# Designing a minibinder against a surface-adhesin protein E-like domain

The target was a surface-adhesin protein E-like domain-containing protein from unclassified Betaproteobacteria.

Target sequence: MTEHCSRSTNALAHIAARFFAIFALVPFHAIADWQQIDQTESMVIYLDIDGITKISEDKRGVNNLIDFFIPQVAELNGKQITFQSFVREIEVDCRTYKQKTLRIIFFERTHASGQEVYRSEINSEWRDNPPTTGSGLLVDLACMPRSI

Starting binder sequence: MKEEIIEEAQKVVDEIAKEYGDDPVKIFSEAKKALKPLFDELIELSPDEPLLVPFRVGKGGTFFFPVSKSKGDLEKTEKLFLEYMANI

The two are predicted to dock like this:
């Protein structure tokens, strides 16, 4: 029953396999509900409050987005990148109220839109809150007793 | 010393930004060319220490220039950039 169809579907399976491989190689950007928590003269600061995750009893995952009002330019490893937003993927320790950045991803346009232009798994040290995490608001929200 | 050189470099960036307007890619490339003598001075002062120098551009823009003696130090300046962006 399927053997006759398998000859007819070899070309279709080949085409489908190519399409699946292409989709598997394209990174998905998480669709986040970014909530603005602060603004400076140069940037707007967001958290994905609904996307806060429980990693373990005392550990939470939080995504932080920074939008710049104008493009930023850097030369990295001999290549020039231009970006207008970046996302920090942050782990929070609710026992010590410290955080660390696990990954940072840079985007061409604001709101993590356009092409992803650079990423790195920096896995930083545990530290006190950087200024663009809402002066402790990120940690406070992540560690609130909620049904997350 | 380094602070005075960086302050002079910021003036050069300011002049180039006025000339090339709203084209950040062009401003960056022209600034890189014009800043080479000042970057060479920075390297002379700290030949074994790669630097990542941020310069203000317009209202709220920052351009990040790696300053190093050799191409082998480019990975070190990339690490400096990532630490900067993780800590702001």

All structures and binding effects described here came from computation, and none was measured.

1. The binder mutation V25S made predicted binding stronger. In the binder's second helix, V25 had only grazed the target's Q80 and T82. Serine made hydrogen bonds to both, along with a backbone hydrogen bond to Q80. A small hydroxyl probably suited these polar neighbours better than valine's methyl groups did. This mutant became the incumbent, the design to beat.

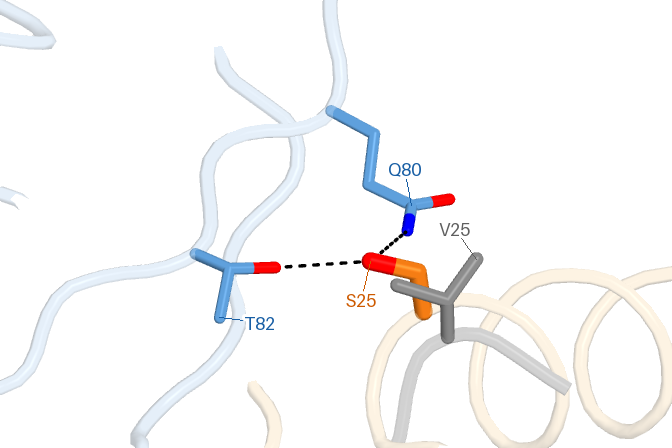
V25S beside the target's Q80 and T82, with the old side chain in gray, the new one in orange and target residues in blue. These views use one predicted model apiece and draw its polar contacts as dashes; the text goes by what most predictions agree on, which may be fewer bonds.

2. With F28H, computed binding went up, and the mutation was kept. One turn along the same helix, F28 had lain against the target's V73, A74, E75 and Q80. Histidine still packed on V73 and Q80 and added a hydrogen bond to Q80, as did the binder's nearby S29. The binder's second strand gave up backbone hydrogen bonds from T62 and F64 to the target's V73 and E75. The polar contacts may have outweighed those losses, though so many shifts left the cause uncertain.

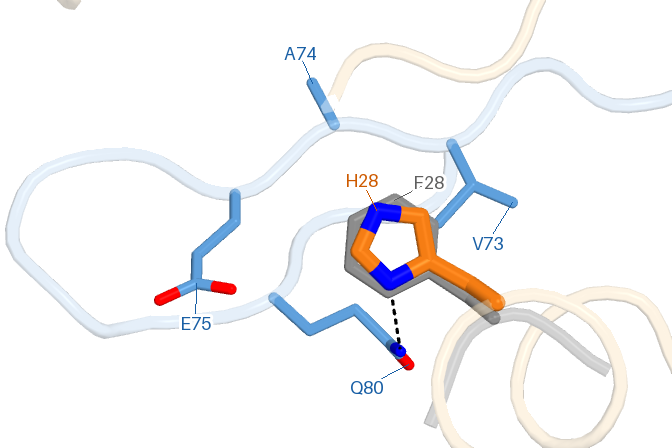
F28H with the target's V73, A74, E75 and Q80.

3. S25Y scored far below the incumbent. Tyrosine rested on the target's T82 but lost serine's hydrogen bonds to Q80, and the binder's S29 lost its bond to Q80 too. Although tyrosine also carries a hydroxyl, its large ring probably could not fit where serine had approached so closely. S25 stayed.

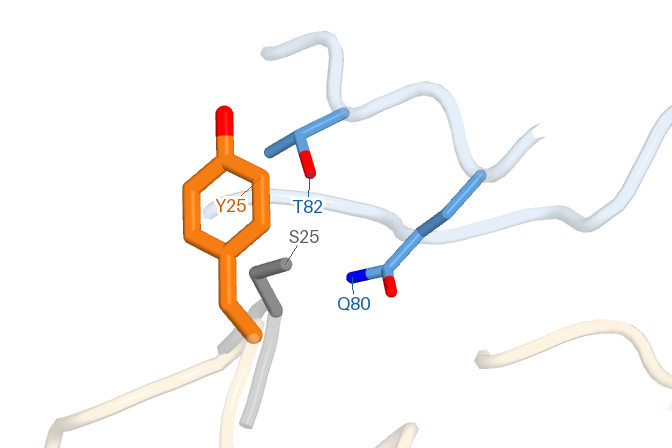
S25Y with the target's Q80 and T82.

4. F81D made predicted binding much weaker. From the binder's third helix, F81 had nestled among the target's A74, L76, F83 and F106. The aspartate mutant could not be placed on the target with confidence, so its contacts could not be read. Replacing a large nonpolar ring with a short, charged side chain would be expected both to empty this hydrophobic patch and to bring a charge into it. The mutant was dropped.

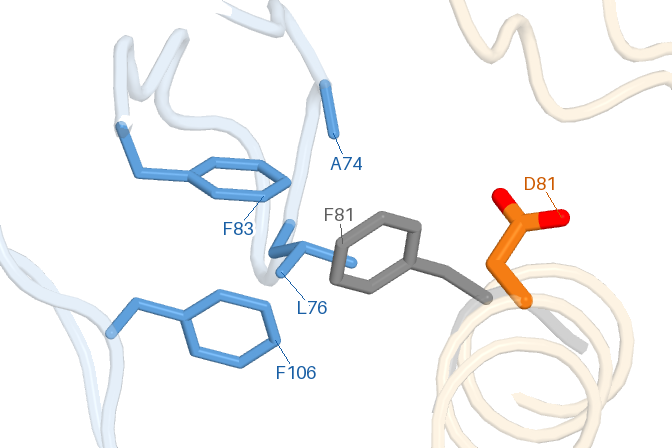
F81D with the target's A74, L76, F83 and F106.

5. Together, I16T and F63L were computed to be favorable, and both were carried forward. Position 16, in the first helix, had no lasting target contact before or after. In the second strand, F63 had touched the target's Q72 and V73, while leucine touched only V73. The neighbouring binder residue T62 gained a hydrogen bond to Q72 and recovered its backbone pairing with V73, although S25 and H28 each lost a contact with the target's Q80. The strand may have settled better against the target, but neither mutation was tested alone, so neither could take the credit.

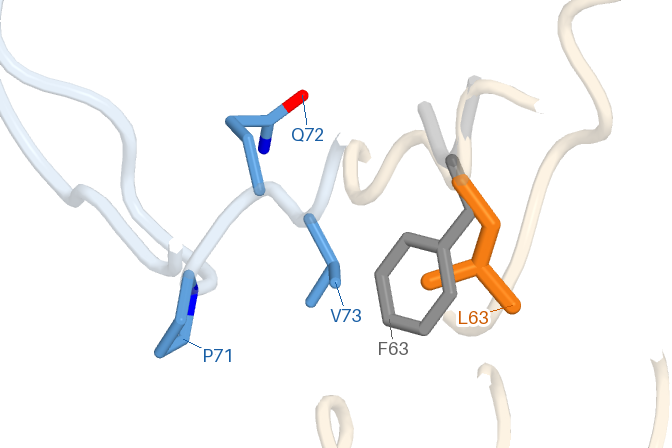
F63L with the target's P71, Q72 and V73.

6. A86S left predicted binding about the same. Near the end of the third helix, A86 had hydrogen-bonded to the target's R88 through the backbone, and serine did likewise. A backbone bond needs no particular side chain, and the added hydroxyl found no partner on the target. The incumbent kept its alanine.

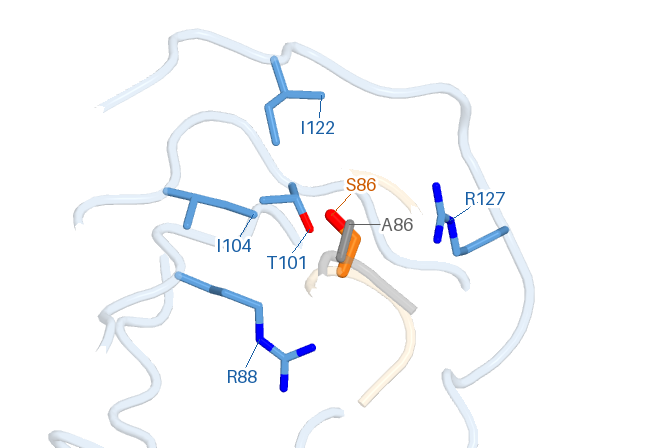
A86S with the target's R88, T101, I104, I122 and R127.

7. The binder double mutant E75P and L82R scored level with the incumbent. Binder position 75, in the third helix, only brushed the target's N77 as either residue. L82 had packed against the target's F106, S120 and I122; arginine left F106, kept the other two and reached I104 and Y118. Its long aliphatic stem could plausibly stand in for leucine. A few contacts appeared elsewhere, including a backbone bond between the binder's F64 and the target's E75, but neither mutation was kept.

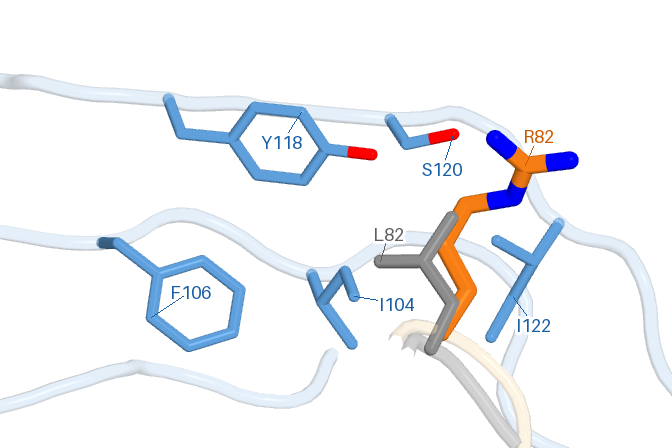
L82R with the target's I104, F106, Y118, S120 and I122.

8. Computed binding went down sharply with T62I and F81I. Isoleucine at 62 retained a backbone hydrogen bond to the target's Q72 but lost threonine's other bond to Q72 and the backbone pairing with V73. Isoleucine at 81 reached only the target's L76, abandoning A74, F83 and F106. Being hydrophobic was apparently not enough to cover that patch, though either mutation could have contributed to the drop. Both were discarded.

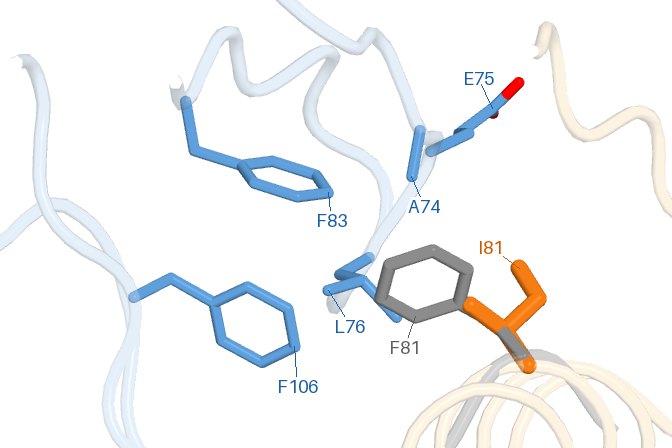
F81I with the target's A74, E75, L76, F83 and F106.

9. H28F with L80K made no real difference to predicted binding. Binder position 80 had no sustained contact with the target as leucine or lysine. Restoring phenylalanine at 28 gave up the hydrogen bonds from H28 and S29 to the target's Q80, but restored packing on A74, E75 and Q80, plus the backbone bond from the binder's F64 to the target's E75. In this background the two sets of contacts seemed to be worth about the same. The incumbent stood.

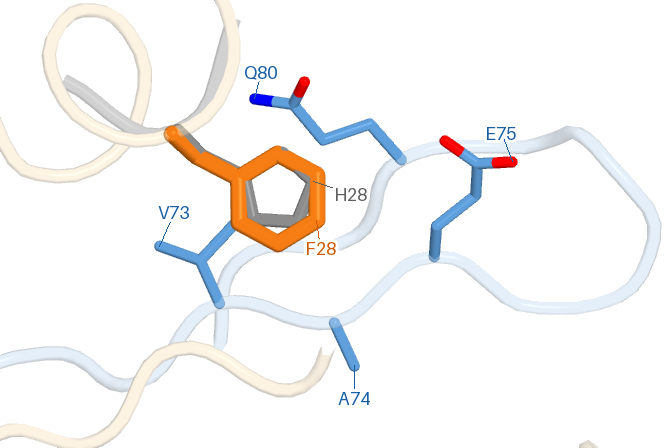
H28F with the target's V73, A74, E75 and Q80.

10. The pair F81Y and A86R was computed to be strongly unfavorable. Tyrosine touched the same four target residues as F81 had, but brought a hydroxyl into nonpolar surroundings. Arginine at 86 kept the backbone bond to the target's R88 and hydrogen-bonded to S124, while pressing against the target's positively charged R127. Charge repulsion, a poorly accommodated hydroxyl or both could have been responsible. Neither mutation was adopted.

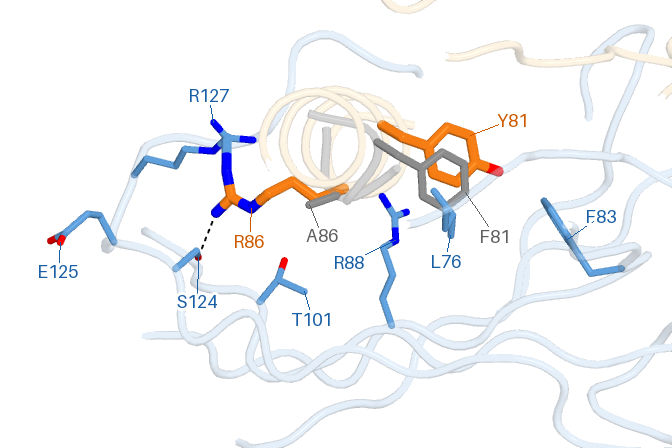
A86R and F81Y with the target's L76, F83, R88, T101, S124, E125 and R127.

11. With S25T and A86V, computed binding held steady. Threonine preserved the backbone bond to the target's Q80 and added a hydrogen bond to T82, consistent with a small hydroxyl side chain suiting this spot. Valine kept the backbone bond to R88 and added packing on the target's T101, I122 and R127. Meanwhile the binder's L82 and M85 lost touch with the target's F106 and F68, respectively, which may have offset the gains. The incumbent was unchanged.

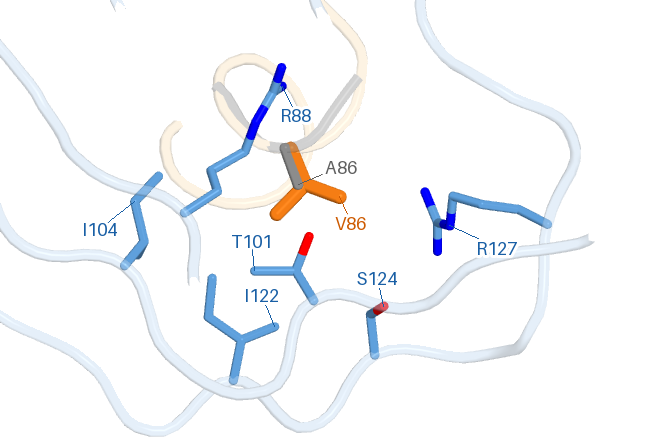
A86V with the target's R88, T101, I104, I122, S124 and R127.

12. Combining the binder mutations E75L and F81V gave far weaker predicted binding. Position 75 lost only a glancing contact with the target's N77. Valine at 81, like isoleucine before it, reached L76 alone of the four target residues under the phenyl ring, and the binder's M85 came away from the target's F68. The underfilled hydrophobic patch was the likelier cause, although the pair did not isolate it. This mutant was set aside.

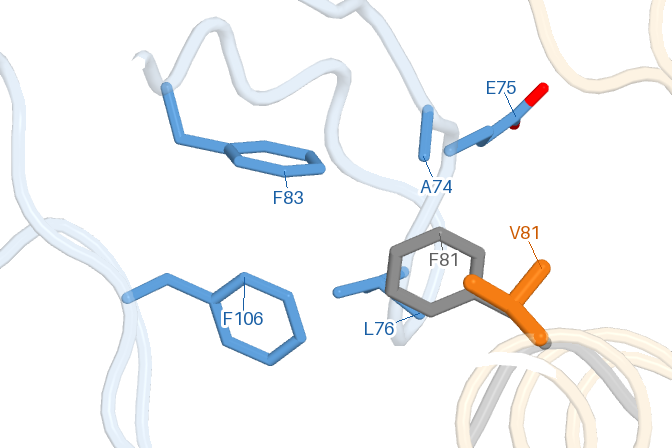
F81V with the target's A74, E75, L76, F83 and F106.

13. N87D was computed to be roughly neutral. At the end of the third helix, N87 had leaned on the target's R127 and hydrogen-bonded to it. Aspartate formed a salt bridge there instead, and the binder's I88 picked up contacts with the target's M43 and I66. Salt bridges near solvent often yield little, because both charges must shed water to pair, and that may have applied here. N87 was retained.

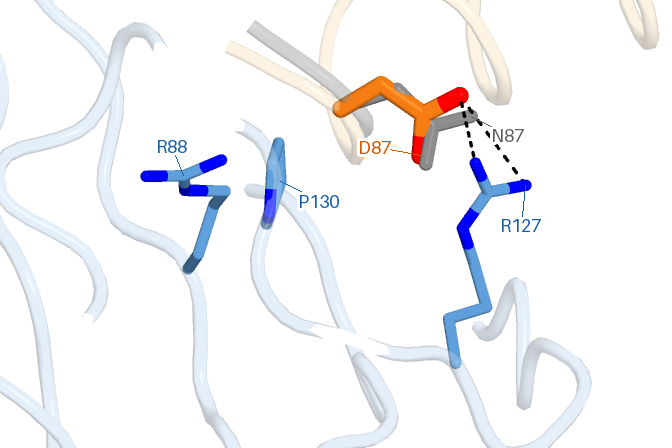
N87D with the target's R88, R127 and P130.

14. S29G scored about even with the incumbent and was not kept. Serine, in the second helix, had hydrogen-bonded to the target's Q80, whereas glycine hardly made contact. Losing the side chain at so little cost suggested that this bond contributed little, perhaps because the binder's S25 and H28 already engaged Q80.

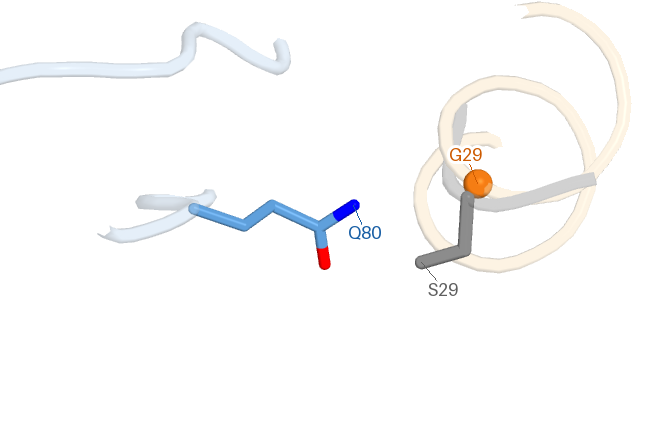
S29G with the target's Q80.

15. Predicted binding hardly moved with N87S. The shorter serine lost asparagine's hydrogen bond and packing with the target's R127, and only skimmed R88, R127 and P130. Since a salt bridge, a hydrogen bond and almost no contact had all fared alike, this side chain appeared to matter little. The incumbent remained in place.

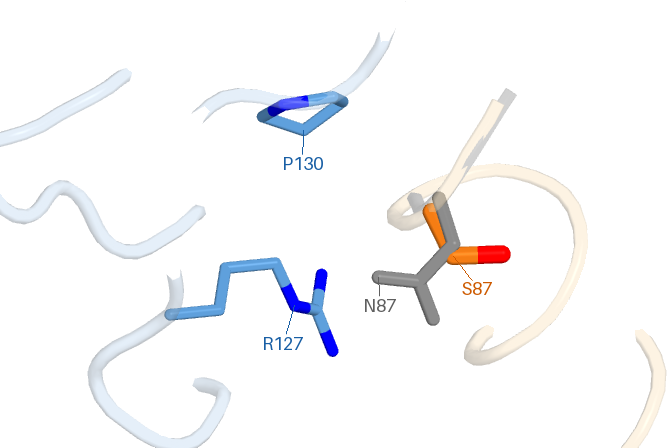
N87S with the target's R127 and P130.

16. H28F paired with L74E scored on a par with the incumbent. Phenylalanine again traded the hydrogen bonds to the target's Q80 for broader packing across V73, A74, E75 and Q80, and the binder's F64 regained its backbone bond to the target's E75. In the third helix, glutamate at 74 lay against the target's N77, which leucine had barely reached. The result again suggested that either ring could serve at 28, and neither mutation was carried forward.

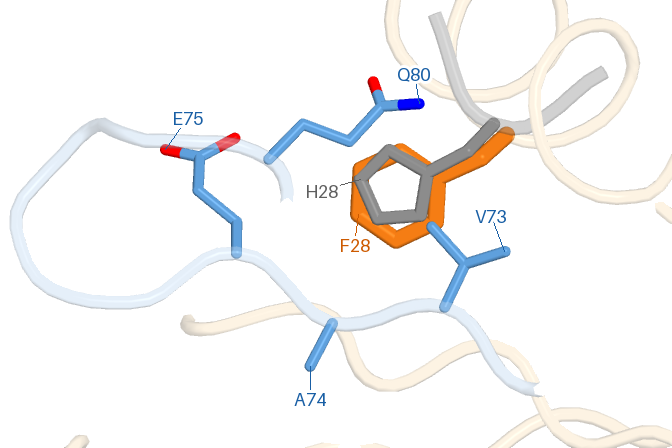
H28F with the target's V73, A74, E75 and Q80.

17. S29K left computed binding essentially unchanged and was not adopted. Lysine lay against the target's Q80 in place of serine's hydrogen bond. With glycine, serine and lysine all scoring similarly, position 29 looked like a tolerant site at the rim of the interface.

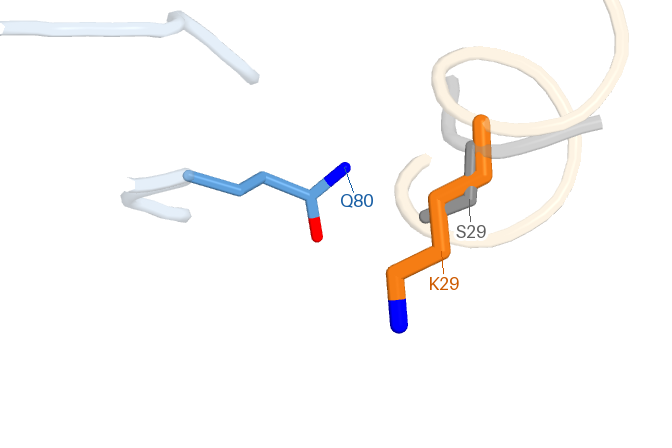
S29K with the target's Q80.

The best design overall was the mutant from step 5, carrying I16T, V25S, F28H and F63L. Its predicted binding was far stronger than that of the starting design, and its interface was modelled with confidence.

Final binder sequence: MKEEIIEEAQKVVDETAKEYGDDPSKIHSEAKKALKPLFDELIELSPDEPLLVPFRVGKGGTLFFPVSKSKGDLEKTEKLFLEYMANI

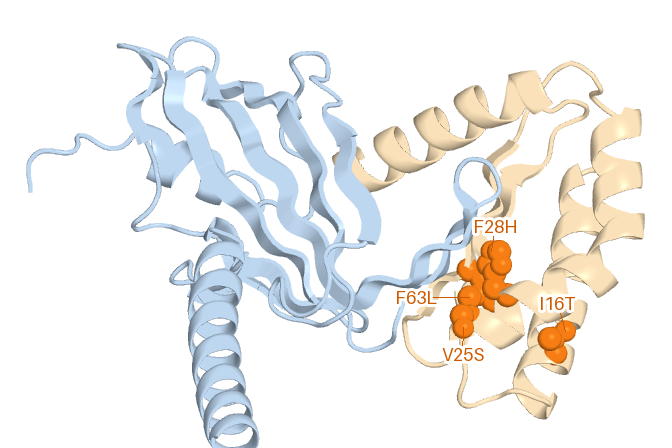
The whole final complex, with the target in pale blue, the binder in pale orange and the side chains that differ from the start as orange spheres.

For this target, the predictions favored a hydrophobic core supplied by the binder's third helix, with phenylalanine at 81 covering the target's A74, L76, F83 and F106. Every mutant that replaced it scored far lower, although only aspartate was tested alone. Beside it, the binder's L82 and the untested M85 extended the nonpolar contact to the target's I122, F68 and F86. The binder's second strand paired with the target's V73 through T62 and F64, with T62 also bonding to Q72 and leucine at 63 packing on V73.

Facing the target's Q80 and T82, the predictions favored a small hydroxyl side chain at binder position 25: serine, or possibly threonine. Histidine helped at 28 when introduced, but phenylalanine did about as well in later double mutants. Positions 29 and 87 accepted varied side chains, and 86 accepted small ones while its backbone held the target's R88. The computed results argued against a bulky residue at 25 and a charge at 81. Less certainly, they also argued against smaller branched residues or tyrosine at 81, isoleucine at 62, and a positive charge at 86 next to the target's R127.